Interviewer: The target is large ribosomal subunit protein uL24: MRIKTGDTVVVISGKDRGKKGKVTQVFPTEDRVVVDGVNKMVKHLRSTQRGQKGQRIEFHGPIHVSNVMVADPKSGKPTRVRFTEQGEGEDKKKIRVAIGSETELE

The starting nanobody, numbered sequentially along its chain, is: QWQLVESGGGLVQAGGSLRLSCTASGFSFGLHILGWYRQTAGNEREWVAFIINPSNIYYADSVKGRFTISRDNAKNTVYLQMNSLKPEDTAVYYCAAYDMLTDDSSWGQGTPVTVSS

Modelled complex:
Amino acid sequence: MRIKTGDTVVVISGKDRGKKGKVTQVFPTEDRVVVDGVNKMVKHLRSTQRGQKGQRIEFHGPIHVSNVMVADPKSGKPTRVRFTEQGEGEDKKKIRVAIGSETELE
Amino acid sequence: QWQLVESGGGLVQAGGSLRLSCTASGFSFGLHILGWYRQTAGNEREWVAFIINPSNIYYADSVKGRFTISRDNAKNTVYLQMNSLKPEDTAVYYCAAYDMLTDDSSWGQGTPVTVSS
């Protein structure tokens, strides 16, 4: 999965199209992410006892990765991401790079 | 067929601790809100704790600071660590799972906890 926790992404399709937010959780095997401020959902946890209050829990539901793109750190606009290698020998590692601005993503 | 199975209940003296476990079979927890309810004698079930992820957890006021919920998706298990137990915590404890994609809810059969003074 190209998207990591901590990334800023832009929603590119669906009801939240145009929203930008930080990825708070990734689900690689389901190809889904949770984005702060996106796909807000409410679950009411009922108490069946009269007089006991239920619990309203609010959360951001997972969305499919095809509905988001990483936000370019320079432009703030949706960008595709490529991998490149940085360093030498045992210090060599893969780095994500925003296509277009060629800005490194951490 | 899927199911939720609770374990770890029993008899404990006030001030003691218990760790409840709830394991799913037939499905994976990954996209679920997980939680615990309890039912005291003569009352309906009341919610105790829920976890969406480590940064989004809810506790009932009566257990906050004493109980800790956690989840281990690799083991398909949700836990409830219950410390500083009081006689008022005596109840049957039920595991619950809410599927974020389908809106389906699932319940375990319950595990009794008795806290003696």

Designer: All structures and binding changes here are computed predictions, unconfirmed by measurement.

Interviewer: True or false: the binder change L101D strengthens predicted binding.

Designer: False; predicted binding gets weaker. Binder L101, in CDR3, rests against target R32. Aspartate might seem a natural partner for arginine, but this variant has no reliable pose. Leucine's nonpolar contact probably matters more than a complementary charge.

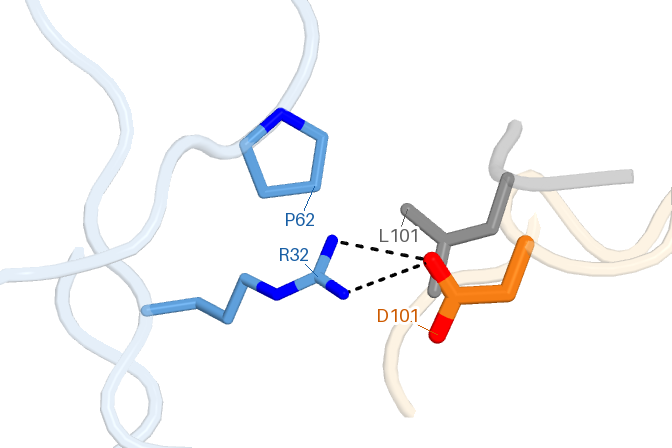
L101D beside target R32 and P62, with the old side chain gray, the new one orange and target residues blue. Each close-up shows one of several predicted models, with close polar atoms joined by dashes; only those that persist from model to model count as bonds in the text.

Interviewer: Would ordering Y58A give me a better binder than I have now?

Designer: No, a worse one is predicted. In CDR2, tyrosine lies against target Q55 and I57 and hydrogen-bonds to the backbone of target E58. The alanine variant cannot be placed with confidence, plausibly because a methyl group is too short to reach that strand.

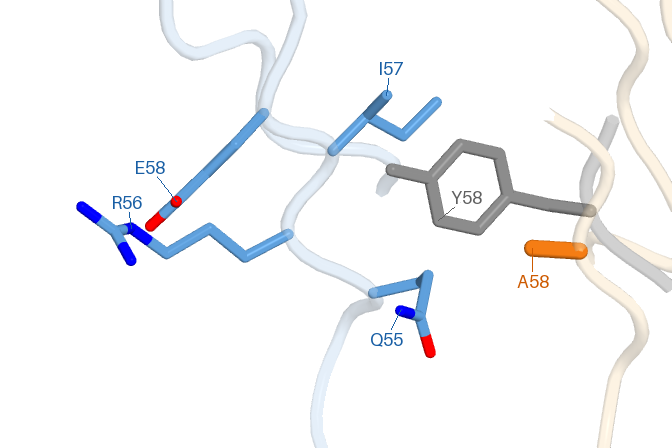
Y58A beside target Q55, R56, I57 and E58.

Interviewer: Is L31Y with M100Y a gain-of-affinity pair?

Designer: No, predicted affinity is about the same. In CDR1, Y31 keeps leucine's contacts with target F27, E30 and P62. In CDR3, Y100 keeps target F59 and P62 and adds packing and a backbone hydrogen bond with target K43. The pose shifts, adding CDR2 contacts but separating binder L101 from target R32, so gains and losses may cancel. Neither change is kept.

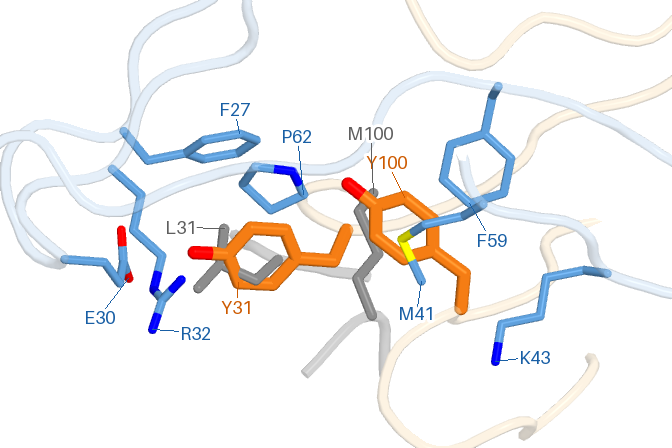
L31Y and M100Y among target F27, E30, K43, F59 and P62.

Interviewer: Does F50S disrupt the binder's association with the target?

Designer: Yes, modelled association weakens. Binder F50, in CDR2, sits against target L45, and with serine no dependable pose emerges. A small polar group probably cannot cover that leucine as the aromatic ring does.

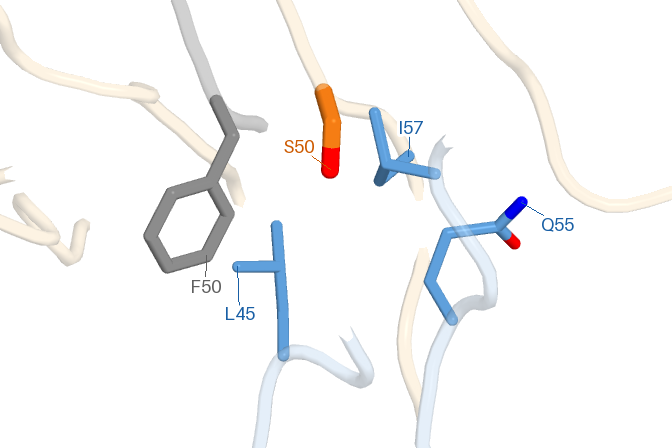
F50S near target L45, Q55 and I57.

Interviewer: True or false: I52V strengthens binding.

Designer: True, predicted binding improves, and this becomes the baseline. Both side chains touch target F59 from CDR2. With valine, binder F50 also reaches target I57, and framework W47 gains hydrogen bonds with target Q52 and the backbone of target K53. Trimming a methyl group may let the neighbors settle closer.

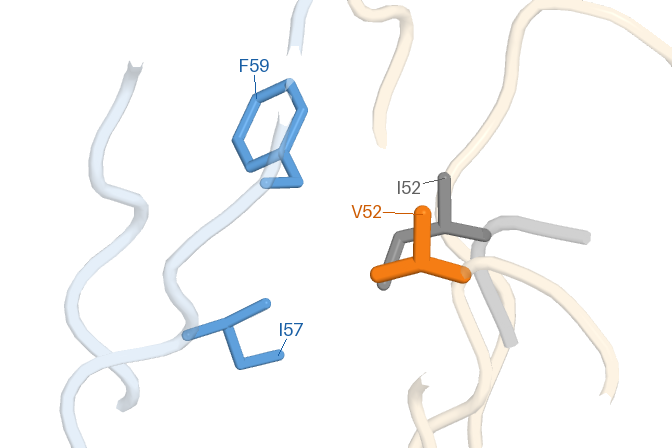
I52V beside target I57 and F59.

Interviewer: Would ordering Y58K give me a better binder?

Designer: Yes, a better one is predicted, so it joins I52V in the baseline. Lysine keeps the contact with target I57 and trades tyrosine's bond to the target E58 backbone for hydrogen bonds to target Q55 and the R56 backbone. Its flexible stem and polar tip seem to suit this strand. Elsewhere, binder I33, Y37 and R45 gain contacts while binder E44 and W47 lose some, so the benefit may be spread out.

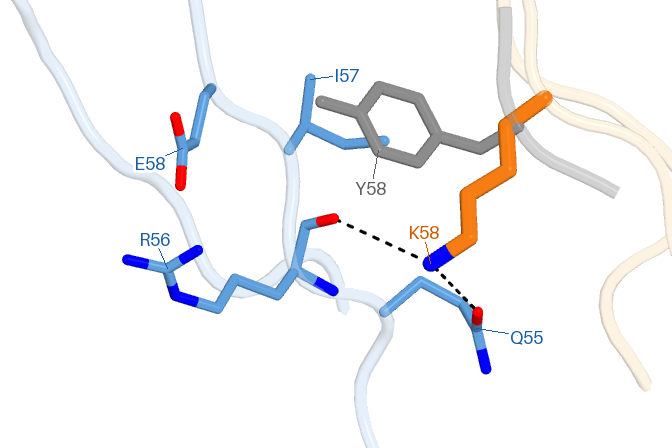
Y58K along target Q55, R56, I57 and E58.

Interviewer: Is T102S a gain-of-affinity substitution?

Designer: No, computed affinity is essentially unchanged, and threonine stays. This CDR3 residue hydrogen-bonds to target K43 through its own backbone, as serine also does. Threonine's extra methyl group appears to contribute little.

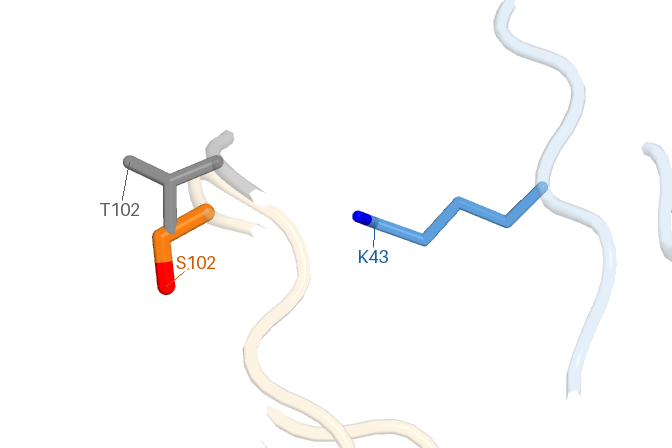
T102S beside target K43.

Interviewer: Does I33W disrupt association?

Designer: Yes, severely, in the prediction. Binder I33, in CDR1, nestles against target L45 and F59. Tryptophan keeps F59 but leaves L45 for target M41 and K43, and the pose shifts. Despite some new framework contacts, binder Y37, R45 and F50 lose their links to target S47, Q52 and Q55, respectively. The ring is probably too bulky for the baseline arrangement.

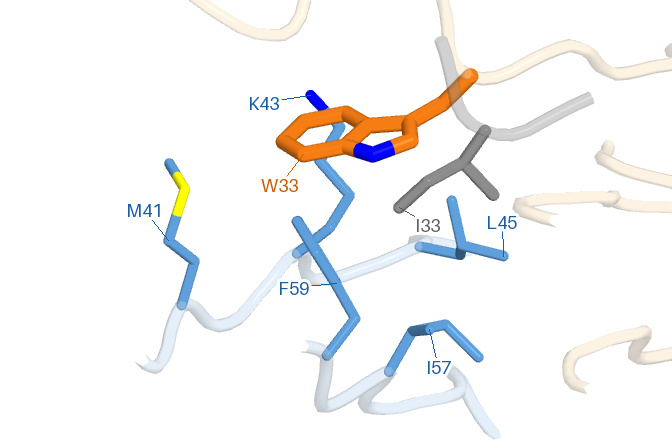
I33W among target M41, K43, L45, I57 and F59.

Interviewer: True or false: S28T with L101V strengthens binding.

Designer: False; binding is predicted to weaken. In CDR1, S28 only grazes target E30, and threonine makes no lasting contact. Binder L101 leans on target R32 and P62, whereas valine merely brushes target K43. Lost reach at 101 is a likely cause, though the pair doesn't isolate it.

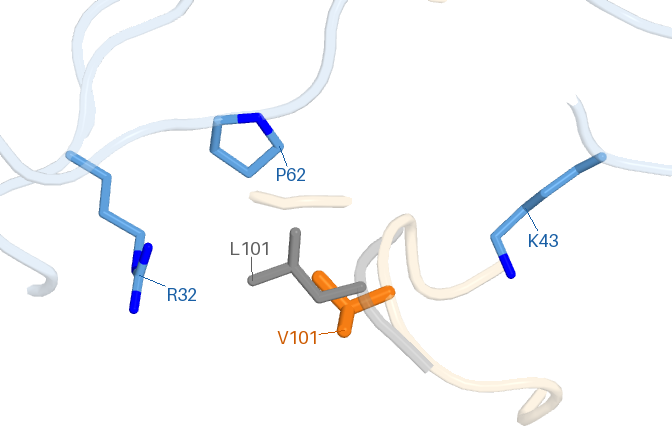
L101V near target R32, K43 and P62.

Interviewer: Would ordering Y98T with D99E give me a better binder?

Designer: No, it is expected to be worse. In CDR3, T98 still touches target L45 but loses tyrosine's hydrogen bond to the target R46 backbone. Binder E99 only skims target K43, where D99 makes a backbone hydrogen bond. Binder K58 also loses its hydrogen bonds, and binder W107 leaves target T48. Either change could be responsible.

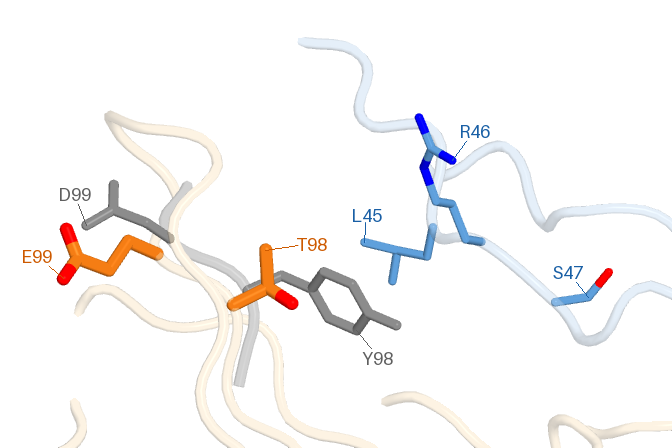
Y98T and D99E with target L45, R46 and S47.

Interviewer: Is S28T with N56Q a gain-of-affinity pair?

Designer: No, predicted affinity falls sharply. Binder T28 again has no stable contact. In CDR2, N56 hydrogen-bonds to the target E58 backbone, while the longer glutamine lies against target F59 instead. Binder K58 loses target Q55, and binder L101 loses target P62. Asparagine's length may suit that backbone bond, but S28T could share the blame.

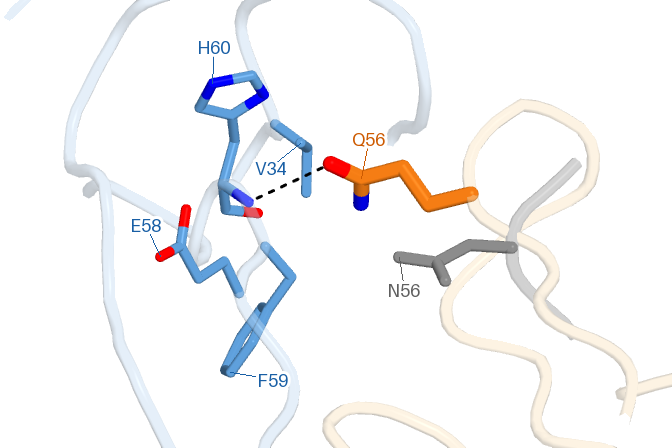
N56Q near target V34, E58, F59 and H60.

Interviewer: Does N56D with D99I disrupt association?

Designer: Yes, modelled association is far weaker. Binder D56 gives up the target E58 backbone for contact with target F59 and hydrogen bonds to target H60. Binder I99 loses the backbone bond to target K43. Other contacts form, but binder L101 comes away from target R32 and P62, and binder K58 from target Q55. The new bonds apparently don't compensate, and neither change can be singled out.

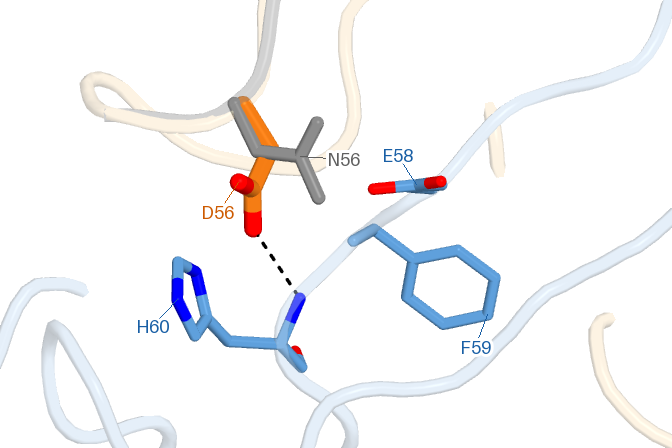
N56D near target E58, F59 and H60, with the old binder laid onto the new pose.

Interviewer: True or false: K58T strengthens binding.

Designer: False; predicted binding is essentially unchanged, so lysine stays. Threonine loses the hydrogen bonds to target Q55 and R56 but still touches target I57, and framework R45 gains contact with target S47. Since tyrosine, lysine and threonine all reach I57, that packing may matter more than lysine's charge or bonds.

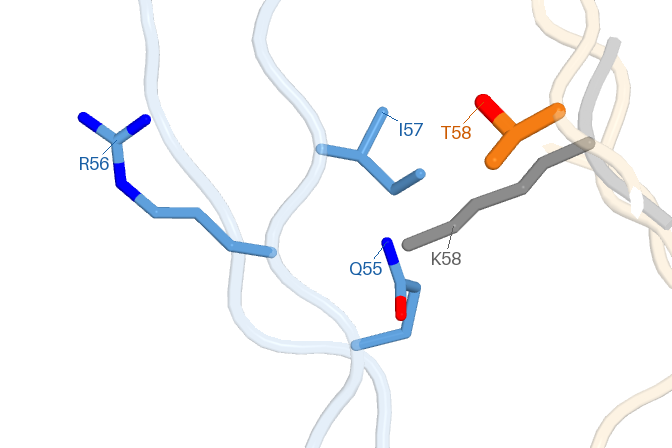
K58T beside target Q55, R56 and I57.

Interviewer: Would ordering L31S give me a better binder?

Designer: No, a much worse one is predicted. In this baseline, binder L31 spans target F27, E30, R32 and P62, while serine keeps only F27. The pose shifts, with binder Y98 gaining contacts but binder I33 leaving target L45 and framework links to target S47 and Q52 breaking. Leucine's bulk probably helps hold the binder's orientation.

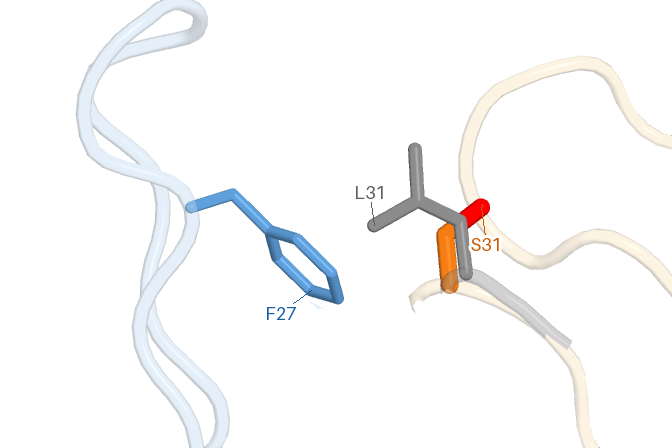
L31S beside target F27, with the old binder laid onto the new pose.

Interviewer: Is D103P a gain-of-affinity substitution?

Designer: No, computed affinity is about level, and aspartate is retained. In CDR3, D103 forms a salt bridge with target K43, which proline hardly touches. The bridge may be worth little, as is common when water competes for the charges.

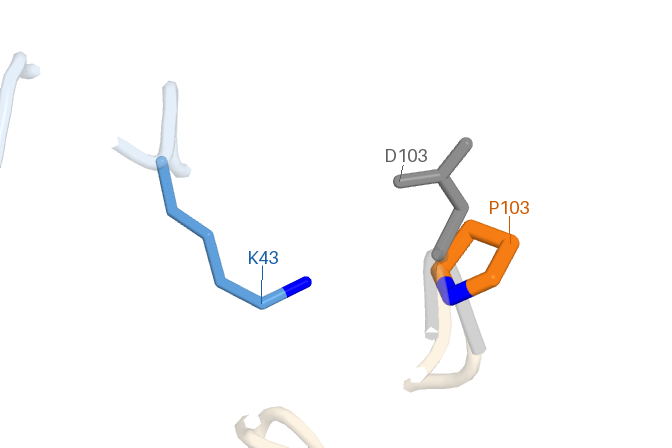
D103P beside target K43.

Interviewer: Does G30L with D99G disrupt association?

Designer: No, predicted association is promoted, and both changes enter the baseline. In CDR1, glycine scarcely reaches target F27, whereas leucine lays a nonpolar side chain against the ring. Binder G99 preserves the backbone hydrogen bond to target K43, and binder L101 gains target M41. The benefit could come from covering F27, from a more flexible CDR3, or from both.

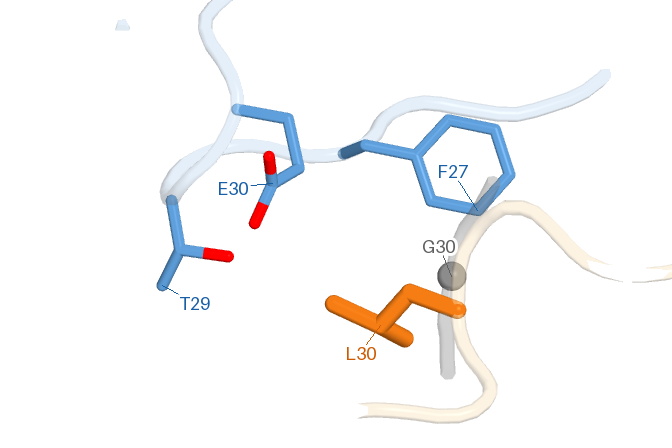
G30L near target F27, T29 and E30.

Interviewer: True or false: L31V strengthens binding.

Designer: False; modelled binding gets weaker. Valine keeps target F27 but loses leucine's contacts with target E30 and P62. Together with the serine variant, this suggests the position needs reach as well as nonpolar character.

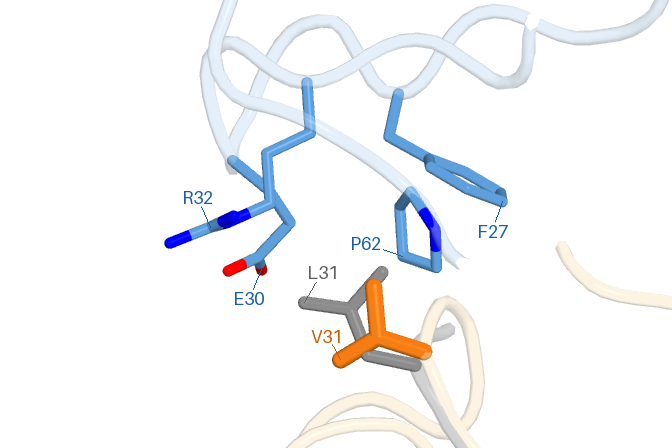
L31V among target F27, E30, R32 and P62.

Interviewer: Would ordering L101E give me a better binder?

Designer: No, the prediction is a worse binder. Glutamate forms a salt bridge with target R32 and still touches target P62, but loses leucine's packing against target R32 and M41. As with aspartate, charge seems a poor trade for nonpolar surface here, perhaps because stripping water from a carboxylate is costly.

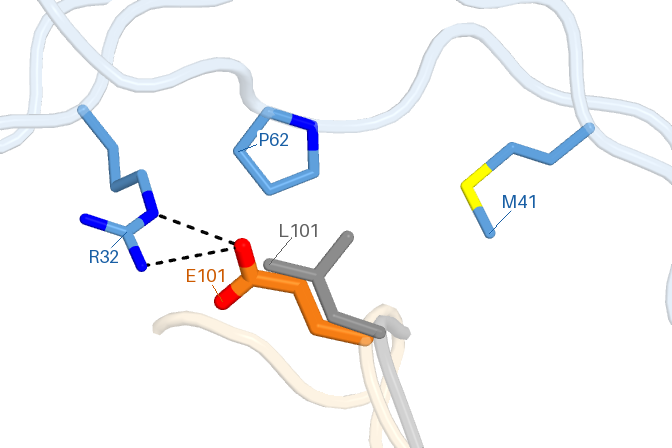
L101E beside target R32, M41 and P62.

Interviewer: Which variant ranks best overall?

Designer: The one carrying G30L, I52V, Y58K and D99G. It has a confidently modelled interface and is predicted to bind far better than the start.

Its sequence is: QWQLVESGGGLVQAGGSLRLSCTASGFSFLLHILGWYRQTAGNEREWVAFIVNPSNIKYADSVKGRFTISRDNAKNTVYLQMNSLKPEDTAVYYCAAYGMLTDDSSWGQGTPVTVSS

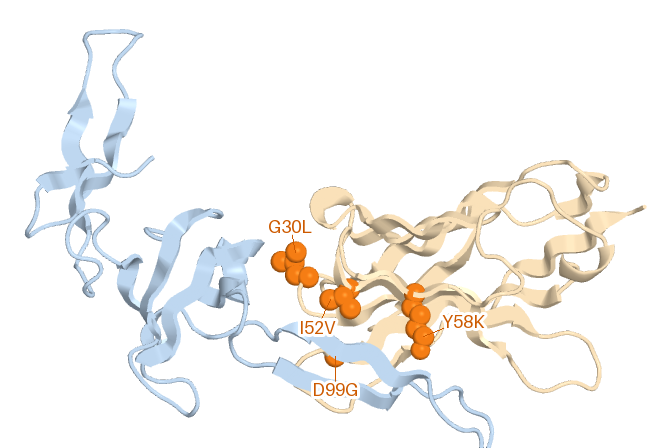
The whole final complex, with the target pale blue, the binder pale orange and side chains that differ from the start as orange spheres.

Interviewer: What does this target want from a binder?

Designer: The predictions favor well-fitted nonpolar side chains over the target's F27, R32, M41 and P62. That means leucine at binder 31 and 101, and leucine at 30 together with glycine at 99. Along target L45, I57 and F59, they favor isoleucine at binder 33, phenylalanine at 50 and the compact valine at 52. Binder 58 does best with lysine or threonine, both of which reach target I57.

They also favor keeping the hydrogen bonds from binder N56 and Y98 to the target's backbone, and from the backbone of binder 99 to target K43, although that evidence comes from paired changes. Binder 102 tolerates serine, and 103 tolerates proline.

In the binder, the predictions argue against shortening 31, stripping 50 or 58 down to serine or alanine, crowding 33 with tryptophan, and placing an acid at 101 just because a target arginine is nearby.